# Tuning a minibinder against an Azospirillum phage tail assembly protein

The surface covered by this 76-residue helical minibinder was a largely hydrophobic patch on a phage tail assembly protein from Azospirillum. It comprised one face of a helix, the loop following it and neighbouring strands, with the polar N-terminal segment at its edge.

Target sequence: MSDNTVILKKPIQAHGDEVTTLTFREPNGDDVMTCGYPLQMHSDGSAVPIAGVVGKYISRLANIPASSVKTLSVTDFQNCMMVVLPFFTGAAESNPDPVNGD

Starting binder: SLPPAVLSKMKALLRAAGRRRARRVLREAKTEKEYKKALKRVAKTMDPVARYVFTLFINMADEEDLLEVLRGVASD

At the start, binder helix 4 laid P48, V49, Y52, V53, F57 and M60 across a patch that included target L39, M41, M82, L85, P86 and T89. Binder helix 1 added A5, V6, K9 and L13. Each mutant was compared with its parent, the best design up to that point. All structures and effects on binding came from computation, and none was measured.

## 1. F57W

Binder F57, on helix 4, rested against target M82 and P86. With tryptophan there, the design ranked lower than the parent. The mutant could not be placed reliably on the target, so its contacts were unknown, but the larger indole ring may have been hard to accommodate.

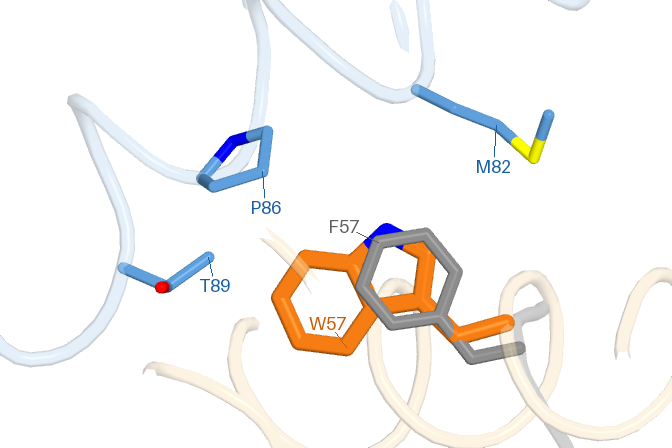
F57W is shown with the old side chain in gray, the new one in orange, and target M82, P86 and T89 in blue. Each close-up shows one of several predicted models, with close polar atoms joined by dashes; the text goes by what most predictions agree on, which may be fewer bonds.

## 2. R20K

R20, on binder helix 2, had no consistent contact with the target. Changing it to lysine left predicted affinity about level, and the parent was retained. Lysine found no partner either, as one might expect when a positive charge is conserved away from the interface.

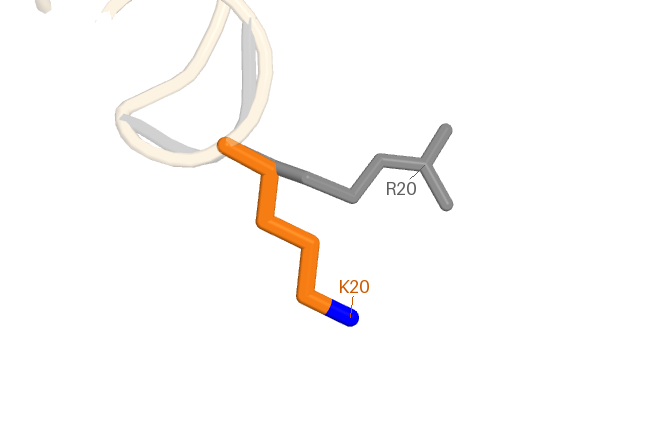
R20K is shown with the parent laid onto the new pose and no target residue near enough to draw.

## 3. F57I

This mutation replaced the binder's aromatic ring against target M82 and P86 with a smaller, branched side chain. The modelled interaction got much stronger, and the mutant became the parent.

I57 touched only target M82, and the binder shifted. Binder P3 and V6 now met target N79, and binder K9 hydrogen-bonded to target N4, while binder V53 left target T89. Removing bulk probably let helix 1 settle more closely against the target.

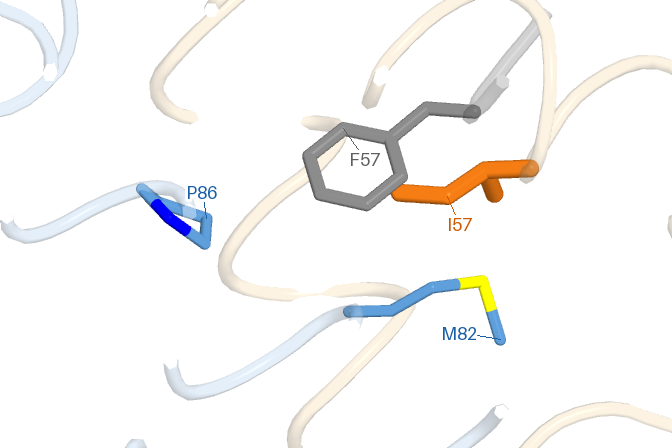
F57I is shown beside target M82 and P86.

## 4. V53L

V53, in the middle of binder helix 4, sat on target L85 and P86. The leucine mutant was far inferior by the score. L53 kept those partners, but binder A50 lost target T89 and binder Y52 lost target L85. The longer side chain may have propped the helix away from the surface.

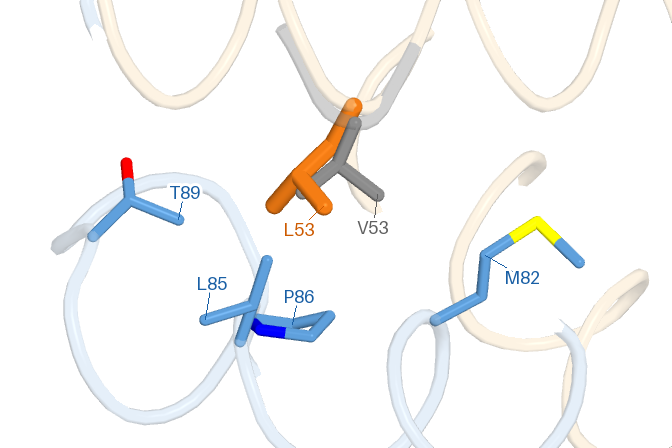
V53L is shown among target M82, L85, P86 and T89.

## 5. V6E

On binder helix 1, V6 lay against target N79 and M82. Predicted affinity was much lower with glutamate, and no dependable binding arrangement emerged. A likely cause was the cost of stripping water from a polar group where valine had provided nonpolar packing.

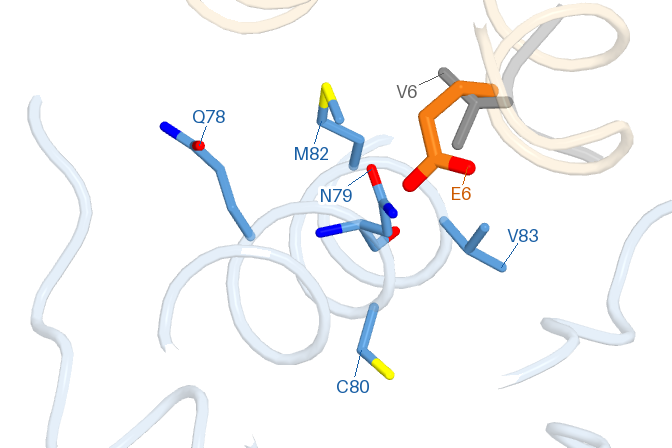
The V6E mutant is laid onto the parent's pose near target Q78, N79, M82 and V83.

## 6. L13F

Farther along binder helix 1, L13 contacted target loop residues A91 and A92. Phenylalanine made the modelled interaction weaker.

F13 reached target P86, T89 and A91, and binder Y52 traded target L85 for A47. Meanwhile binder V6 lost target N79 and binder K9 lost target V83. The ring apparently gained its contacts at the expense of packing elsewhere.

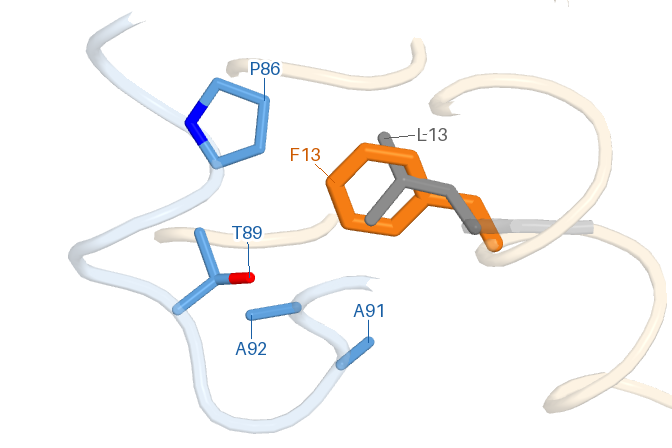
L13F is shown with target P86, T89, A91 and A92.

## 7. R51S

Binder R51, on helix 4, only grazed target G45. The serine mutant ranked below the parent. S51 made no lasting target contact, though so small a loss did not clearly explain the result. Serine's lower helix propensity could have contributed.

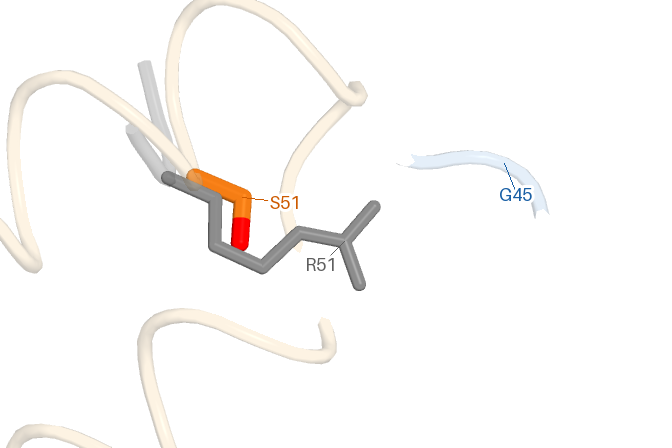
R51S is shown next to target G45.

## 8. V6N

Here asparagine replaced the binder valine that touched target N79 and M82. The modelled interaction got far weaker, and the binder's placement was uncertain. Because a neutral amide fared poorly just as glutamate had, charge alone seemed an unlikely explanation. Both mutations removed a compact hydrophobic group.

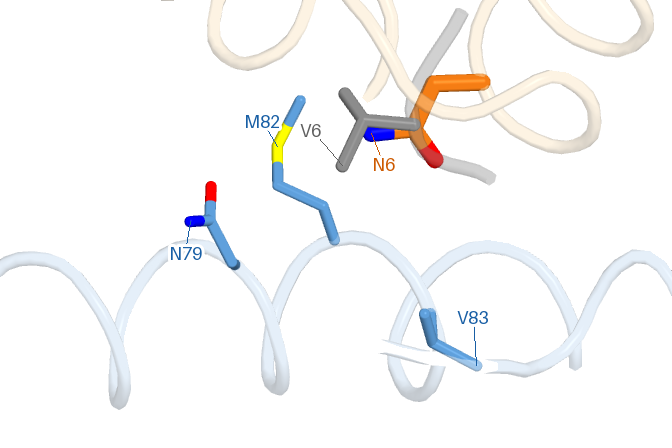
V6N is shown with target N79, M82 and V83.

## 9. A12K

A12, on binder helix 1, touched target A92. The lysine mutant was superior by the score and was carried forward alongside F57I. K12 formed a salt bridge with target D3. Its long, flexible side chain presumably helped by reaching an acidic group at the rim, where charges can pair while staying partly hydrated.

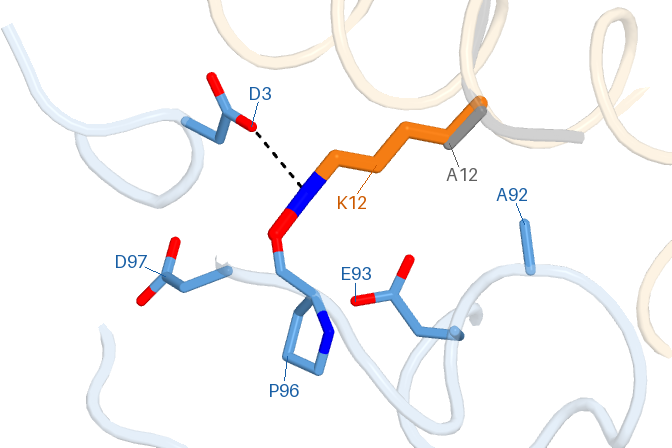
A12K is shown with target D3, A92, E93, P96 and D97.

## 10. I57F

Binder I57, which contacted target M82, was returned to phenylalanine. This mutant ranked far lower than the parent.

The ring touched target M82 and P86, and the binder moved. Binder Y52 gained target A47 and binder V53 gained target T89, but binder P3 and V6 left target N79, and binder K12 lost its salt bridge to target D3. The helix 1 side of the interface seemed to be worth more than the extra helix 4 packing.

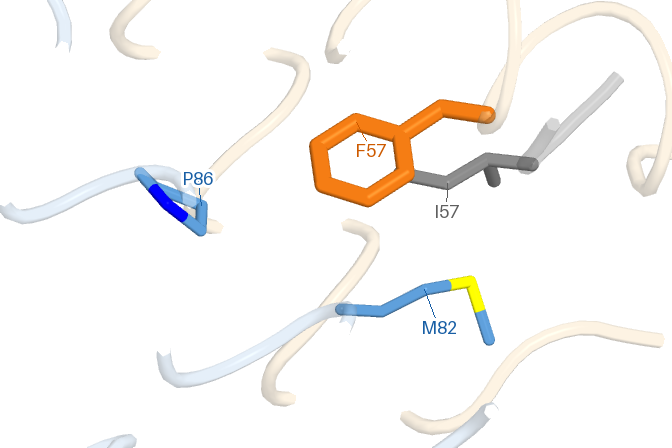
I57F is shown against target M82 and P86.

## 11. V53L

Binder V53, still on target L85 and P86, was changed to leucine in the parent carrying K12. Predicted affinity came out much lower. L53 held the same partners, and this time binder V6 lost target N79. Although the lost contacts differed from those in mutant 4, both results suggested little room for an extra carbon.

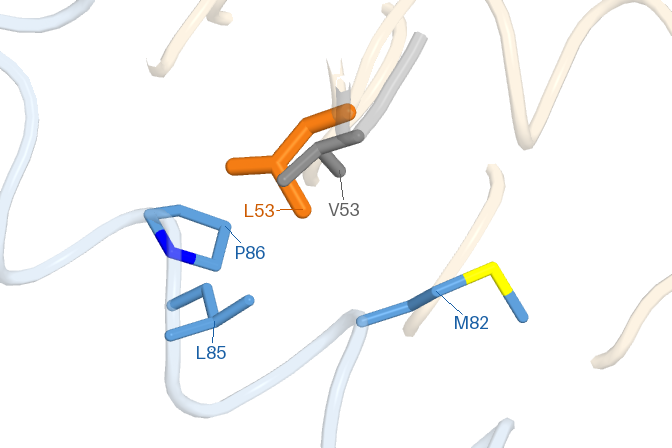
V53L is shown beside target M82, L85 and P86.

## 12. L56M

L56, on binder helix 4, leaned on target Q78 and M82. With methionine the design ranked far higher, and it became the parent, keeping I57 and K12.

M56 touched only target M82, and binder P48 lost target G45, so the contacts alone did not explain the gain. An unbranched, flexible side chain may have fitted the target helix with less strain than leucine did.

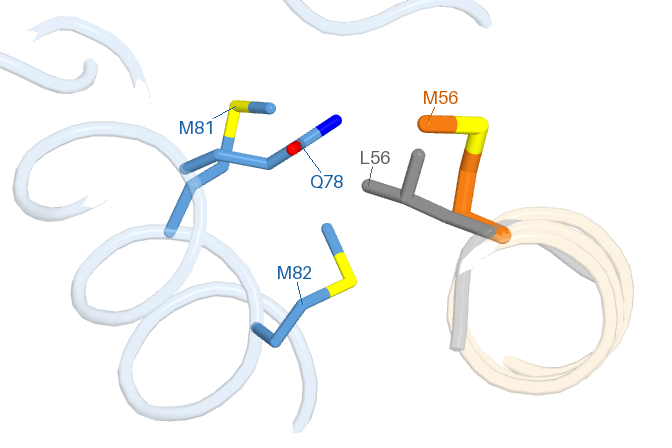
L56M is shown with target Q78, M81 and M82.

## 13. V49M

Near the start of binder helix 4, V49 contacted target L39 and T89. Methionine here made the modelled interaction much weaker. M49 kept target L39 and reached target Y37 and F88, but no longer touched T89. A short, branched residue probably fitted between strand and loop better, and the new aromatic neighbours did not compensate.

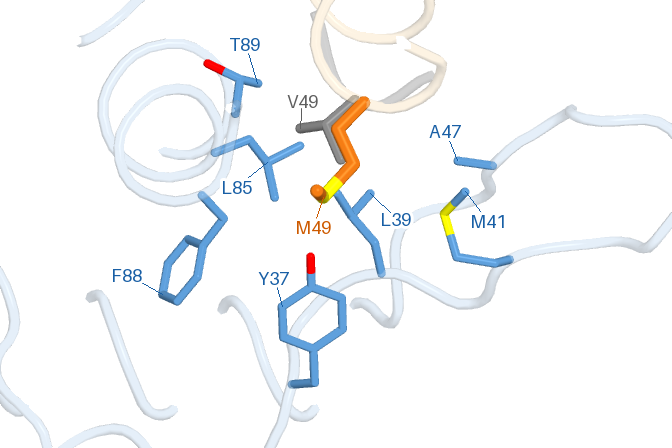
V49M is shown among target residues including Y37, L39, F88 and T89.

## 14. I57F

Binder I57, against target M82, was again changed to phenylalanine, now with M56 beside it. By the score, the mutant was far inferior.

F57 added target P86, and binder P48, V49 and V53 gained target G45, F88 and T89, respectively. However, binder P3 and V6 lost target N79, and binder S8 lost its hydrogen bond to target D3. A flexible neighbour apparently did not stop the ring from disturbing helix 1.

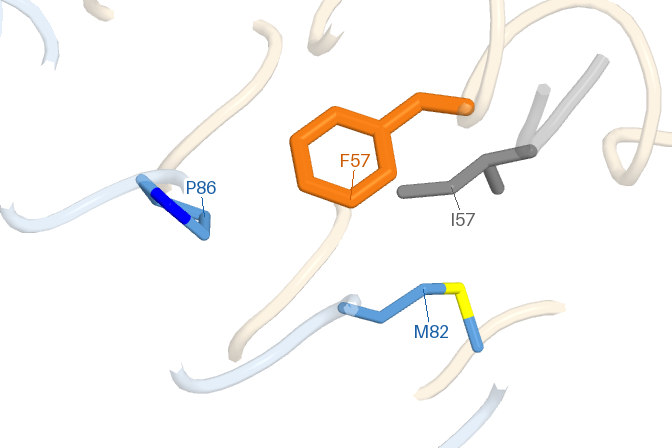
I57F is shown next to target M82 and P86.

## 15. E34Q

E34, on binder helix 3, had no persistent target partner. The glutamine mutant ranked about the same as the parent and was not kept. Q34 also stayed out of the interface, suggesting that this charge mattered little to the predicted interaction.

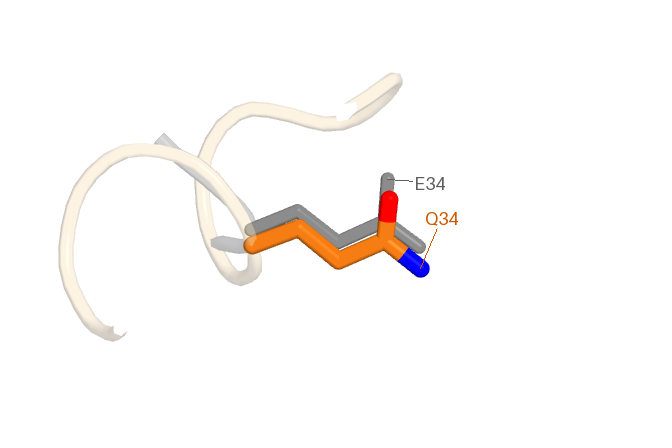
E34Q is shown with no target residue close enough to draw.

## 16. L13P

In this parent, binder L13 only brushed target T89 and A91. Predicted affinity was lower with proline.

P13 had no regular target contact. Binder S8 and K12 lost their polar links to target D3, and binder A16 left target A91, although binder K9 and D47 gained hydrogen bonds to the backbone of target D3 and G90, respectively. Proline lacks the amide hydrogen used in helical hydrogen bonding, so it probably distorted helix 1.

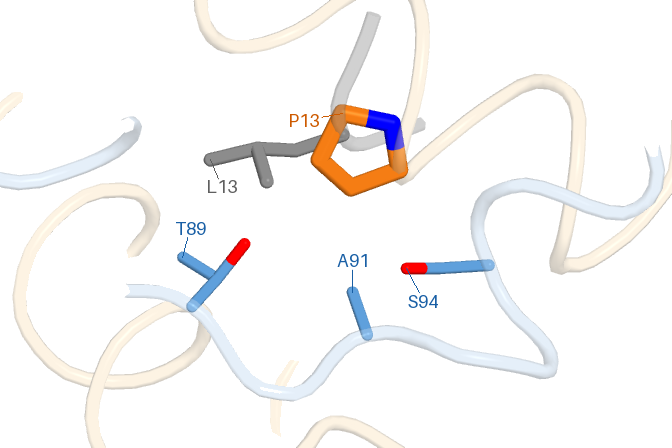
L13P is shown near target T89, A91 and S94.

## The final design and what the target wanted

The best design carried A12K, L56M and F57I. It ranked far higher than the starting binder, and its interface was predicted with confidence.

Final binder: SLPPAVLSKMKKLLRAAGRRRARRVLREAKTEKEYKKALKRVAKTMDPVARYVFTMIINMADEEDLLEVLRGVASD

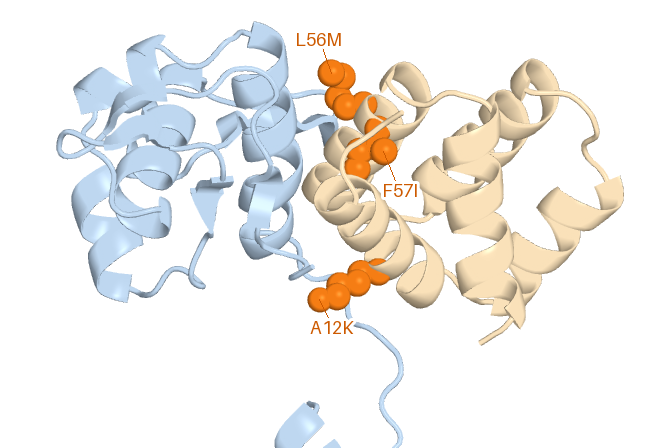
The final complex is shown with the target in pale blue, the binder in pale orange, and the side chains changed by A12K, L56M and F57I as orange spheres.

The predictions favored a closely fitted hydrophobic face on binder helix 4. Short, branched valines suited position 49, against target L39 and T89, and position 53, against target L85 and P86. Target M82 was surrounded by binder V6, M56, I57 and M60, with flexible methionine preferred at 56 and compact isoleucine at 57. Binder P48, Y52 and M60 also lined the interface but were never varied.

On binder helix 1, the predictions favored a small hydrophobic residue at position 6 and lysine at 12 to pair with target D3. In the final model, binder S8 and K9 added hydrogen bonds to target D3 and N4, respectively.

The binder changes to avoid, by these predictions, were aromatic rings at 57, longer side chains at 49 or 53, polar residues at 6, phenylalanine or proline at 13, and serine at 51. Larger residues often reached new neighbours while costing contacts elsewhere, and the favored side chains were those that appeared to let both helices sit on the target together.